The target was a DUF5753 domain-containing protein from Thermomonosporaceae.

Target sequence: MRHAMRYDEELRLLGELHDELAGLGLNVGFREALPGLTVTTDVPGVPLYVFVSESGTDFDWHNAAMRHPVRDPAGAARRIAAFLREHRTGAR

Starting nanobody, numbered sequentially along the chain: QLQLVESGGGLVQAGGSLRLSCTASGSVDGVGWFRQGPGKEREFVAVIHFHRGKRYYVDSVKGRFTISRDNAKNTLYLQMNSLKSEDTAVYYCAAEEAQAEERRYWGKGTRVTVSS

Computed backbone of the complex, before any changes:
């Protein structure tokens, strides 16, 4: 049964993912006014943005090209970390 | 250093309207309005999603308040209609900057007092 305001629910989900990403050693900013996360990349001043998708069912990143179910924040965090490693070695 | 300046607060009778403005000194990513009533913690009022533009409102203001943004002027607005005494608060503009180390920037606040 839906009961929470969408904004509050997105922040709750982002909080879970934030904790998982921080647990993997990533530098993560929790940004209530996006709402979303910023994950530090190797490009100064250019973070990776992570949001809850429009449907509310996924986290998304890389301009929504990458998606992962909100029910699995640990899995999302691992995929984000892998994404950053792949783009660190040759991506700009 | 990013600066946020709110304006438009004041004393207004219940049922009245006010329009708040918040001007940022530079480009910002996310923007929103928050408020703190007497003896209360600061609470969310309205936010515009950075990428999708979806507007979020706390339930108590839905249908009465409208958030909008003029990117050319780096200005965020809050149109407040059908004001009630429970809307009395200091209203704060908040902004996120993608390159900032801090979680958010806050304005100084603008006071809104709704008399019955």
């Amino acid at each position: 049964m839906r009961h929470a305001m969408r904004y509050d629910e997105e922040l709750r989900l982002l909080g879970e993912l934030h904790d998982e990403l921080a647990g993997l050693g990533l530098n993560v900013g929790f940004r209530e006014a996006l709402p979303g996360l910023t994950v530090t990349t190797d490009v100064p001043g250019v973070p990776l943005y992570v949001f809850v998708s429009e449907s509310g069912t996924d986290f998304d990143w890389h301009n929504a090209a990458m998606r992962h179910p909100v029910r699995d924040p640990a899995g999302a965090a691992r995929r984000i970390a892998a994404f950053l490693r792949e783009h660190r070695t040759g991506a700009r | 250093q990013l600066q946020l300046v709110e304006s438009g607060g004041g004393l207004v009778q219940a049922g009245g309207s006010l329009r708040l403005s918040c001007t940022a000194s530079g480009s910002v990513d996310g923007v929103g309005w928050f408020r703190q009533g007497p003896g209360k913690e600061r609470e969310f009022v309205a936010v515009i999603h950075f990428h999708r533009g979806k507007r979020y409102y706390v339930d108590s203001v839905k249908g009465r308040f409208t958030i909008s943004r003029d990117n050319a002027k780096n200005t965020l607005y809050l149109q407040m209609n059908s004001l009630k005494s429970e809307d009395t608060a200091v209203y704060y503009c908040a902004a996120e900057e993608a390159q900032a180390e801090e979680r958010r920037y806050w304005g100084k606040g603008t006071r809104v007092t709704v008399s019955s």

All structures and binding changes described here were computed, not measured.

## Design 1: Y56Q

Binder Y56, just past the CDR2 loop, lay against target R6, Y7, E10 and P35 and hydrogen-bonded to E10. Computationally, the binder carrying Y56Q bound far less favorably than the starting design, which was retained. No reliable binding pose emerged. Glutamine can form hydrogen bonds, but it probably could not replace the broad packing surface of the ring.

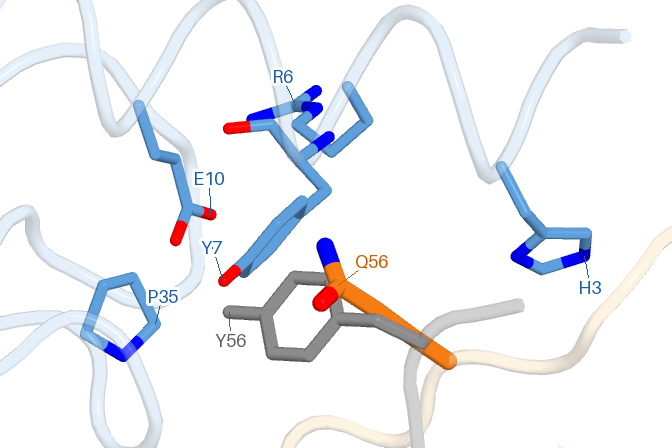
Y56Q near target H3, R6, Y7, E10 and P35, with the old side chain in gray, the new one in orange and target residues in blue. Here and below, any dashes link polar atoms that lie close in one sampled model; the discussion ignores those that don't recur across predictions.

## Design 2: Y56N

Y56N put a shorter amide in place of the same tyrosine, beside target Y7, E10 and P35. Relative to the best design so far, it was predicted to strongly disfavor complex formation, and it was discarded. The binder's placement was uncertain. Asparagine was likely too small and polar to cover the surface that tyrosine had spanned.

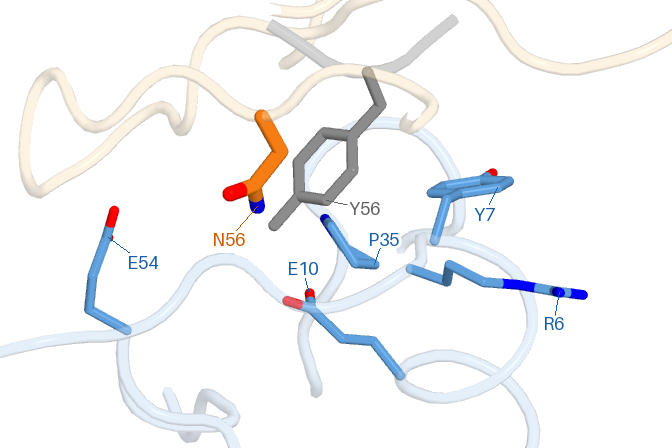
Y56N with target R6, Y7, E10, P35 and E54.

## Design 3: E96R

E96R reversed a charge in the binder's CDR3. The glutamate had touched target R31, A33 and L34, forming a salt bridge with R31 and hydrogen bonds to the backbone of E32 and A33. Due to E96R, the modeled interaction was severely undermined, so E96 stayed. No new contacts could be trusted. Arginine would be expected to repel target R31, and its side chain cannot accept hydrogen bonds from backbone amides.

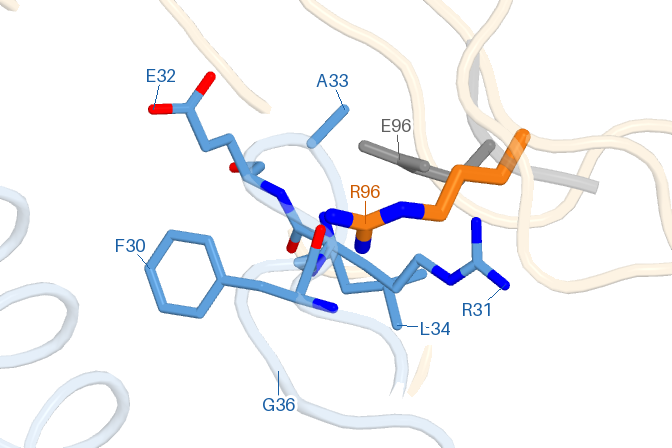
E96R laid onto the earlier pose, with target F30, R31, E32, A33, L34 and G36.

## Design 4: Y56L

Y56L placed a purely hydrophobic side chain where the binder's tyrosine had met target R6, Y7, E10 and P35. The variant's predicted grip on the target was much looser than before, and it was set aside. It had no dependable pose. Hydrophobicity alone was apparently insufficient, since leucine offers neither a flat ring nor a hydroxyl for target E10.

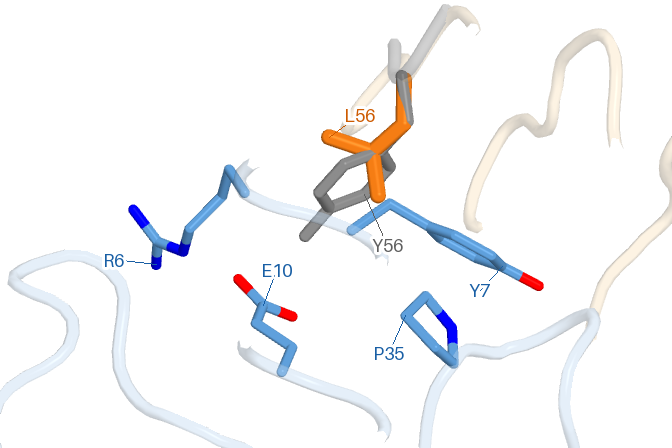
Y56L laid onto the earlier pose, with target R6, Y7, E10 and P35.

## Design 5: Y56W

Y56W enlarged the binder ring that rested on target Y7 and P35 and hydrogen-bonded to E10. In the predictions, this amounted to a major downgrade to binding, and tyrosine was kept. The complex could not be modeled with confidence. Tryptophan is aromatic and can donate a hydrogen bond, so the result suggested that ring size and donor position also mattered.

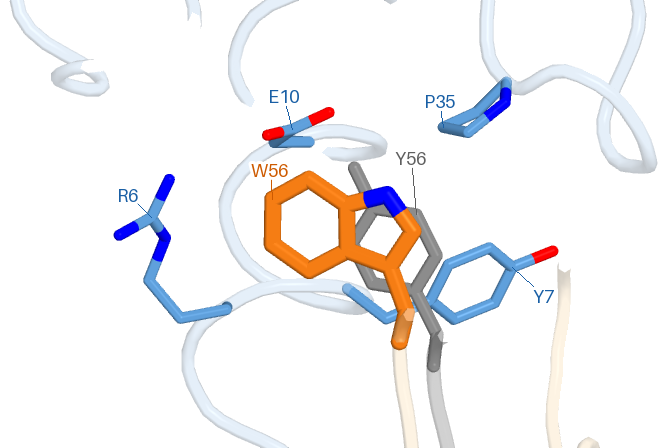
Y56W among target R6, Y7, E10 and P35.

## Design 6: R103K

Binder R103, in CDR3, only grazed target R31. The mutation modeled in this case was R103K, and it appeared to leave binding essentially unaffected, so it was not adopted. K103 made a hydrogen bond to target R31 involving the backbone. Lysine preserves a long, positively charged side chain, which may explain why the exchange was tolerated.

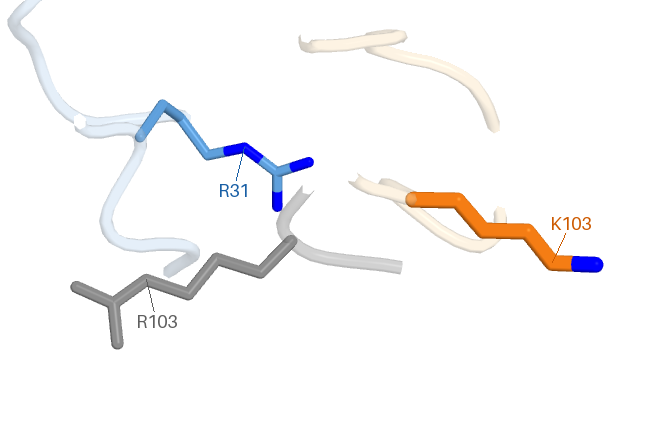
R103K beside target R31, with the old binder laid onto the new pose.

## Design 7: Y56I

Y56I substituted a β-branched residue for the binder tyrosine that contacted target R6, Y7, E10 and P35. Computationally, this binder bound much less favorably than the best design so far, and it was dropped. Its position on the target was unresolved. Together with the earlier replacements, this suggested that the site needed tyrosine's particular combination of ring shape and hydroxyl.

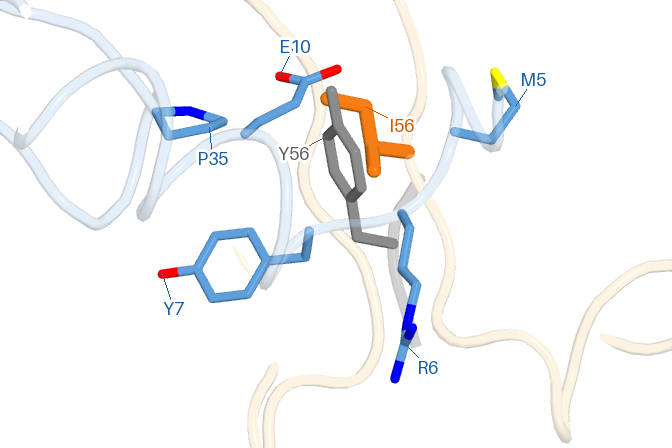
Y56I with target M5, R6, Y7, E10 and P35.

## Design 8: G30I

G30I added a bulky side chain in the binder's CDR1, where glycine had lightly brushed target A33 and L34. Relative to the best design so far, the mutation was predicted to disfavor complex formation, and G30 remained. No clear pose was obtained. Isoleucine may have crowded its neighbors or restricted a backbone conformation available to glycine.

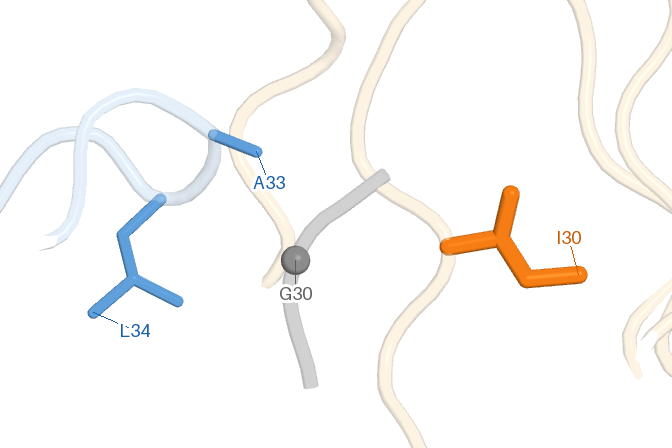
G30I laid onto the earlier pose, next to target A33 and L34.

## Design 9: R52D

R52D reversed a charge in CDR2. Binder R52 had formed a salt bridge with target E10, hydrogen-bonded to the backbone of target V52 and leaned on E54, while lying near the target's positively charged R6. Due to R52D, the computed interaction was greatly undermined, and the mutation was rejected. The resulting contacts were uncertain. A short, acidic side chain was probably a poor match for a site flanked by target E10 and E54.

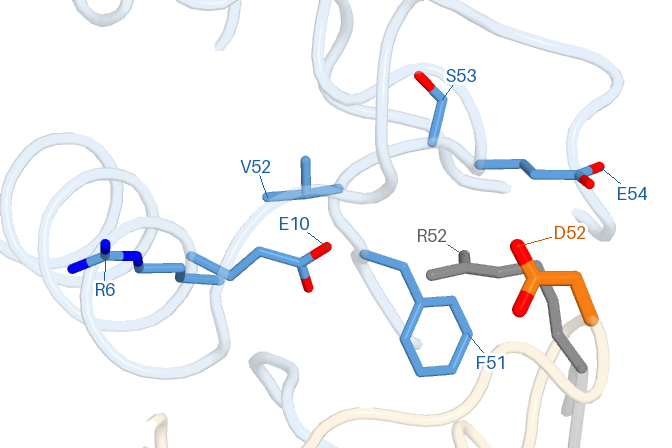
R52D with target R6, E10, F51, V52, S53 and E54.

## Design 10: G30A

G30A added just a methyl group to the binder glycine bordering target A33 and L34. The variant's modeled grip was far looser than before, so glycine was again retained. No trustworthy pose was found. Because alanine fared even worse than isoleucine, bulk alone did not explain the results, and a need for glycine's backbone freedom seemed more plausible.

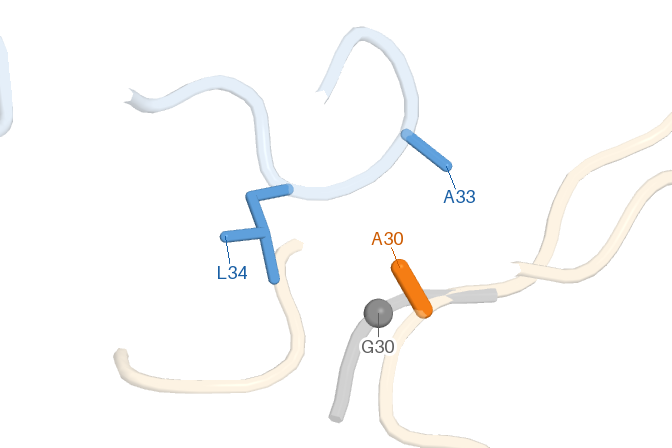
G30A next to target A33 and L34.

## Design 11: A98M

A98M lengthened a small CDR3 side chain that sat against target Y49. It was a predicted downgrade to binding and was not carried forward. Methionine's contacts could not be assigned reliably. Alanine may already have filled the space beside the target ring, leaving little room for a longer residue.

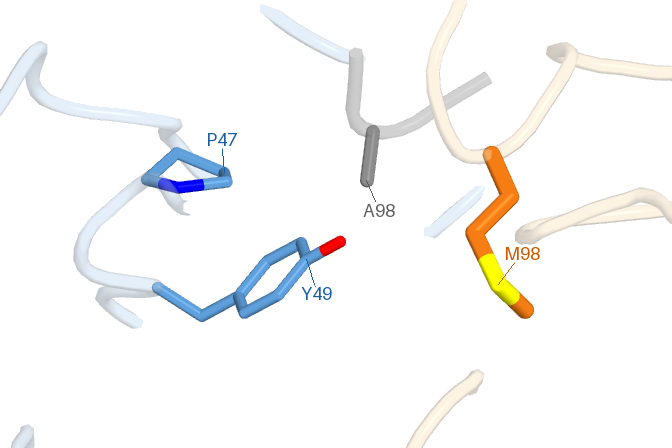
A98M near target P47 and Y49.

## Design 12: E101D

Binder E101, in CDR3, had no consistent contact with the target. Here E101D was modeled, and it appeared to leave binding about the same, so E101 stayed. The aspartate made only glancing contact with target R31. Shortening a peripheral side chain while keeping its charge presumably changed little that mattered.

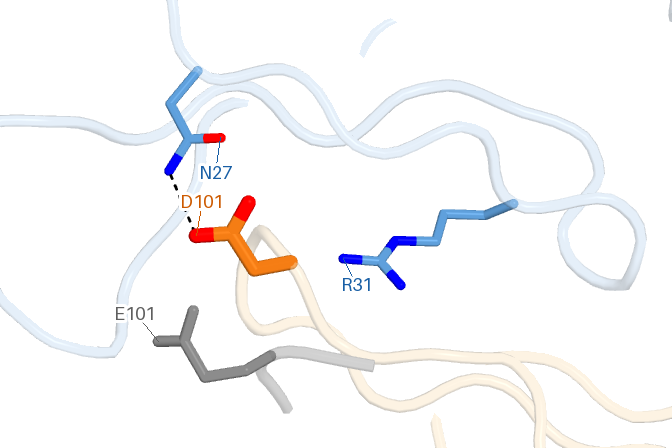
E101D with target N27 and R31.

## Design 13: E101R

E101R reversed the charge of the same binder glutamate, which lacked a steady partner. Computationally, the binder carrying it bound comparably to the best design so far and did not replace it. R101 formed a backbone hydrogen bond with target R31. Tolerance of either charge suggested that this side chain contributed little, and the added bond brought no evident gain.

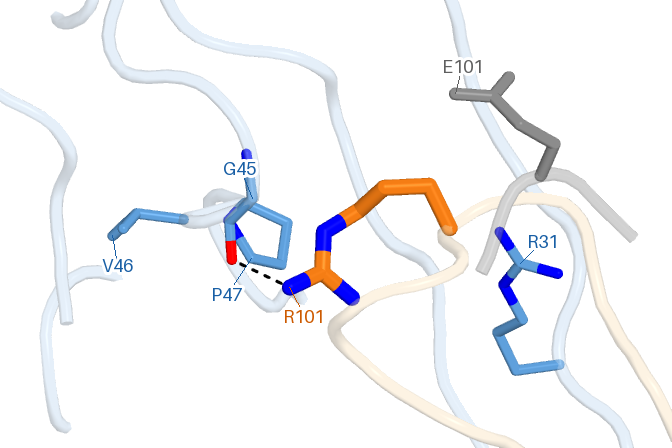
E101R with target R31, G45, V46 and P47.

## Design 14: R103M

R103M removed the charge from the CDR3 residue that skimmed target R31. Relative to the best design so far, it seemed in the predictions to strongly disfavor complex formation, and R103 was kept. The variant had no convincing pose. Arginine's marginal contact did not explain so large a loss. Since lysine had been tolerated, a positive charge here may have helped to organize the loop, which is rich in glutamate.

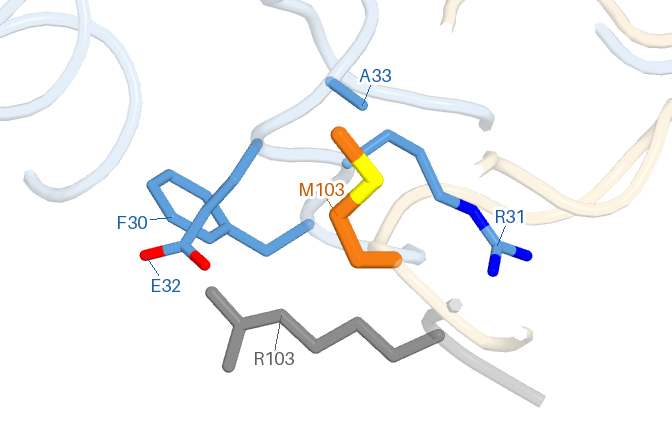
R103M laid onto the earlier pose, with target F30, R31, E32 and A33.

## Design 15: R52Y

R52Y introduced a neutral aromatic residue where the binder's arginine had engaged target E10, V52 and E54, close to the like charge of target R6. Due to R52Y, the predicted interaction was greatly reinforced, and this variant became the best design so far.

Y52 rested against target S53 and E54 and hydrogen-bonded to target D60. Elsewhere, binder K54 gained a salt bridge with target E10 and a hydrogen bond to the backbone of target M5, while binder D59 formed a salt bridge with target R6. Tyrosine probably relieved the repulsion from R6 while supplying packing that aspartate could not. The loss with R52D was therefore unlikely to reflect a simple need for positive charge.

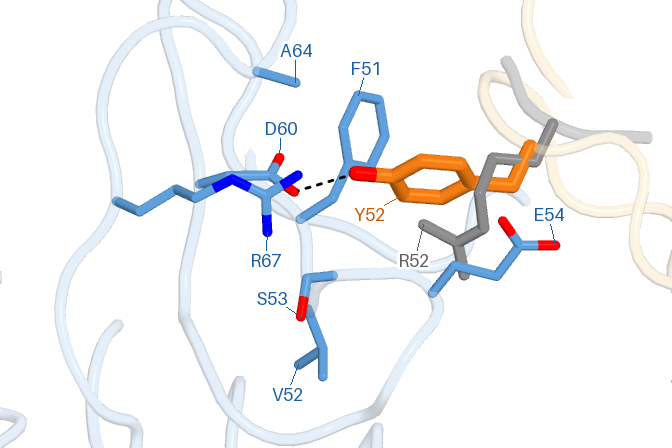
R52Y with target F51, V52, S53, E54, D60, A64 and R67.

## Design 16: E96R

E96R was next made in the binder carrying R52Y, where E96 still paired with target R31, touched A33 and L34, and bonded to the backbone of E32 and A33. The variant's computed grip was much looser than before, and the mutation was discarded. Its binding mode was undefined. The gains around CDR2 apparently could not offset the loss of glutamate's bonds and a positive charge facing target R31.

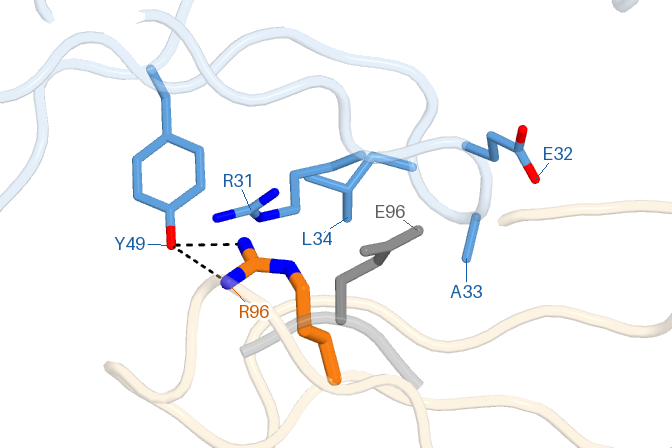
E96R with target R31, E32, A33, L34 and Y49.

## Design 17: H51F

H51F replaced the CDR2 histidine next to binder Y52, which had lain against target F51 and N63. This mutation was a predicted upgrade to binding, making H51F/R52Y the best design so far. The binder's new phenylalanine kept those contacts and also reached target A64, while binder E101 gained a hydrogen bond to target N27. A larger, less polar ring likely suited the hydrophobic surface of target F51 and A64.

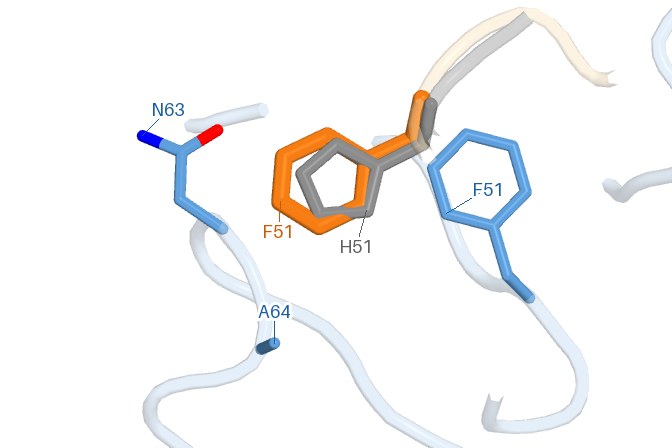
Binder mutation H51F with target F51, N63 and A64.

## Design 18: H49L

Binder H49, also in CDR2, nestled against target P35 and F51. The modeled mutation was H49L, and it appeared to impair binding severely, so histidine was retained. The binder could not be placed with certainty. Although both target partners were hydrophobic, branched leucine may have fitted them less well than a flat ring, or histidine's polar atoms may have supported the loop.

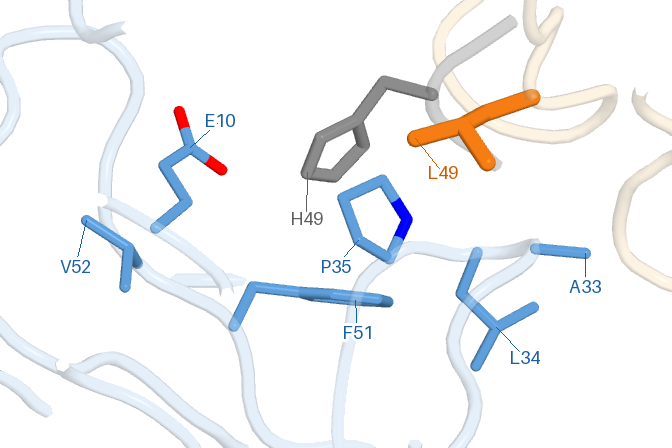
H49L laid onto the earlier pose, with target E10, A33, L34, P35, F51 and V52.

## Design 19: V31I

V31I slightly enlarged a binder residue at the end of CDR1 that by then made only faint contact with target A33. Computationally, the variant bound comparably to the best design so far, and it was not adopted. I31 likewise only brushed A33, while binder E101 traded its hydrogen bond to target N27 for a backbone hydrogen bond with target R31. The extra carbon apparently found no useful surface to cover.

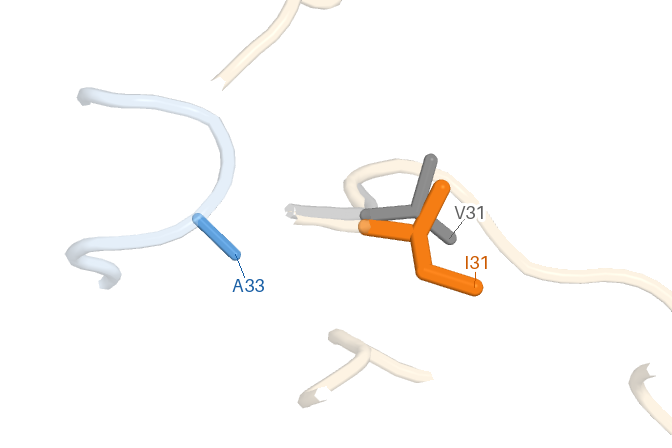
V31I beside target A33.

## The final design

The best design overall was H51F/R52Y, from design 17. It had a confidently modeled interface and was predicted to bind far better than the starting nanobody.

Final sequence: QLQLVESGGGLVQAGGSLRLSCTASGSVDGVGWFRQGPGKEREFVAVIHFFYGKRYYVDSVKGRFTISRDNAKNTLYLQMNSLKSEDTAVYYCAAEEAQAEERRYWGKGTRVTVSS

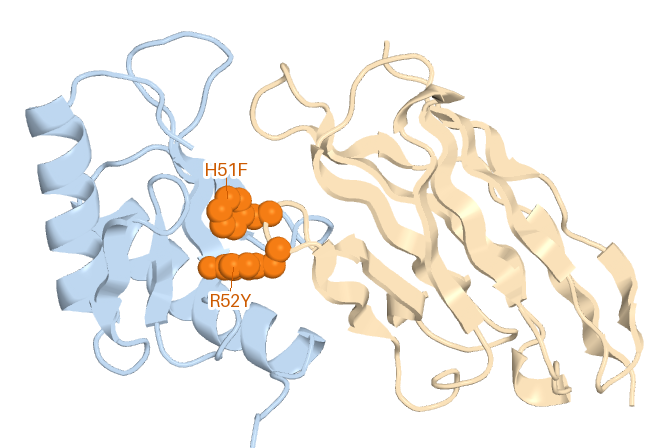
The whole final complex, with the target in pale blue, the binder in pale orange and the H51F/R52Y side chains as orange spheres.

## What the predictions favored

The predictions favored ring-shaped side chains in and around the binder's CDR2. Position 51 did better with phenylalanine against target F51, N63 and A64, and position 52 with tyrosine, which met target S53 and E54 and hydrogen-bonded to D60. Position 56 preferred tyrosine to every replacement tried, probably because it combined packing on target Y7 and P35 with a hydrogen bond to E10. Position 49 preferred histidine to leucine. In CDR3, glutamate was favored at position 96, facing target R31 and the backbone of A33.

Other modeled contacts were never tested by mutation. These included binder F50 with target L34 and Y49, binder F44 and V47 with target Y7, and the salt bridges from binder D59 to target R6 and from binder R104 to target E32.

The changes to avoid in the binder, according to the predictions, were aspartate at 52, arginine at 96, a side chain added to G30, and methionine in place of the small A98 or the positively charged R103. Isoleucine at 31, lysine at 103 and either charge at 101 were tolerated where they were tried, but offered no predicted advantage.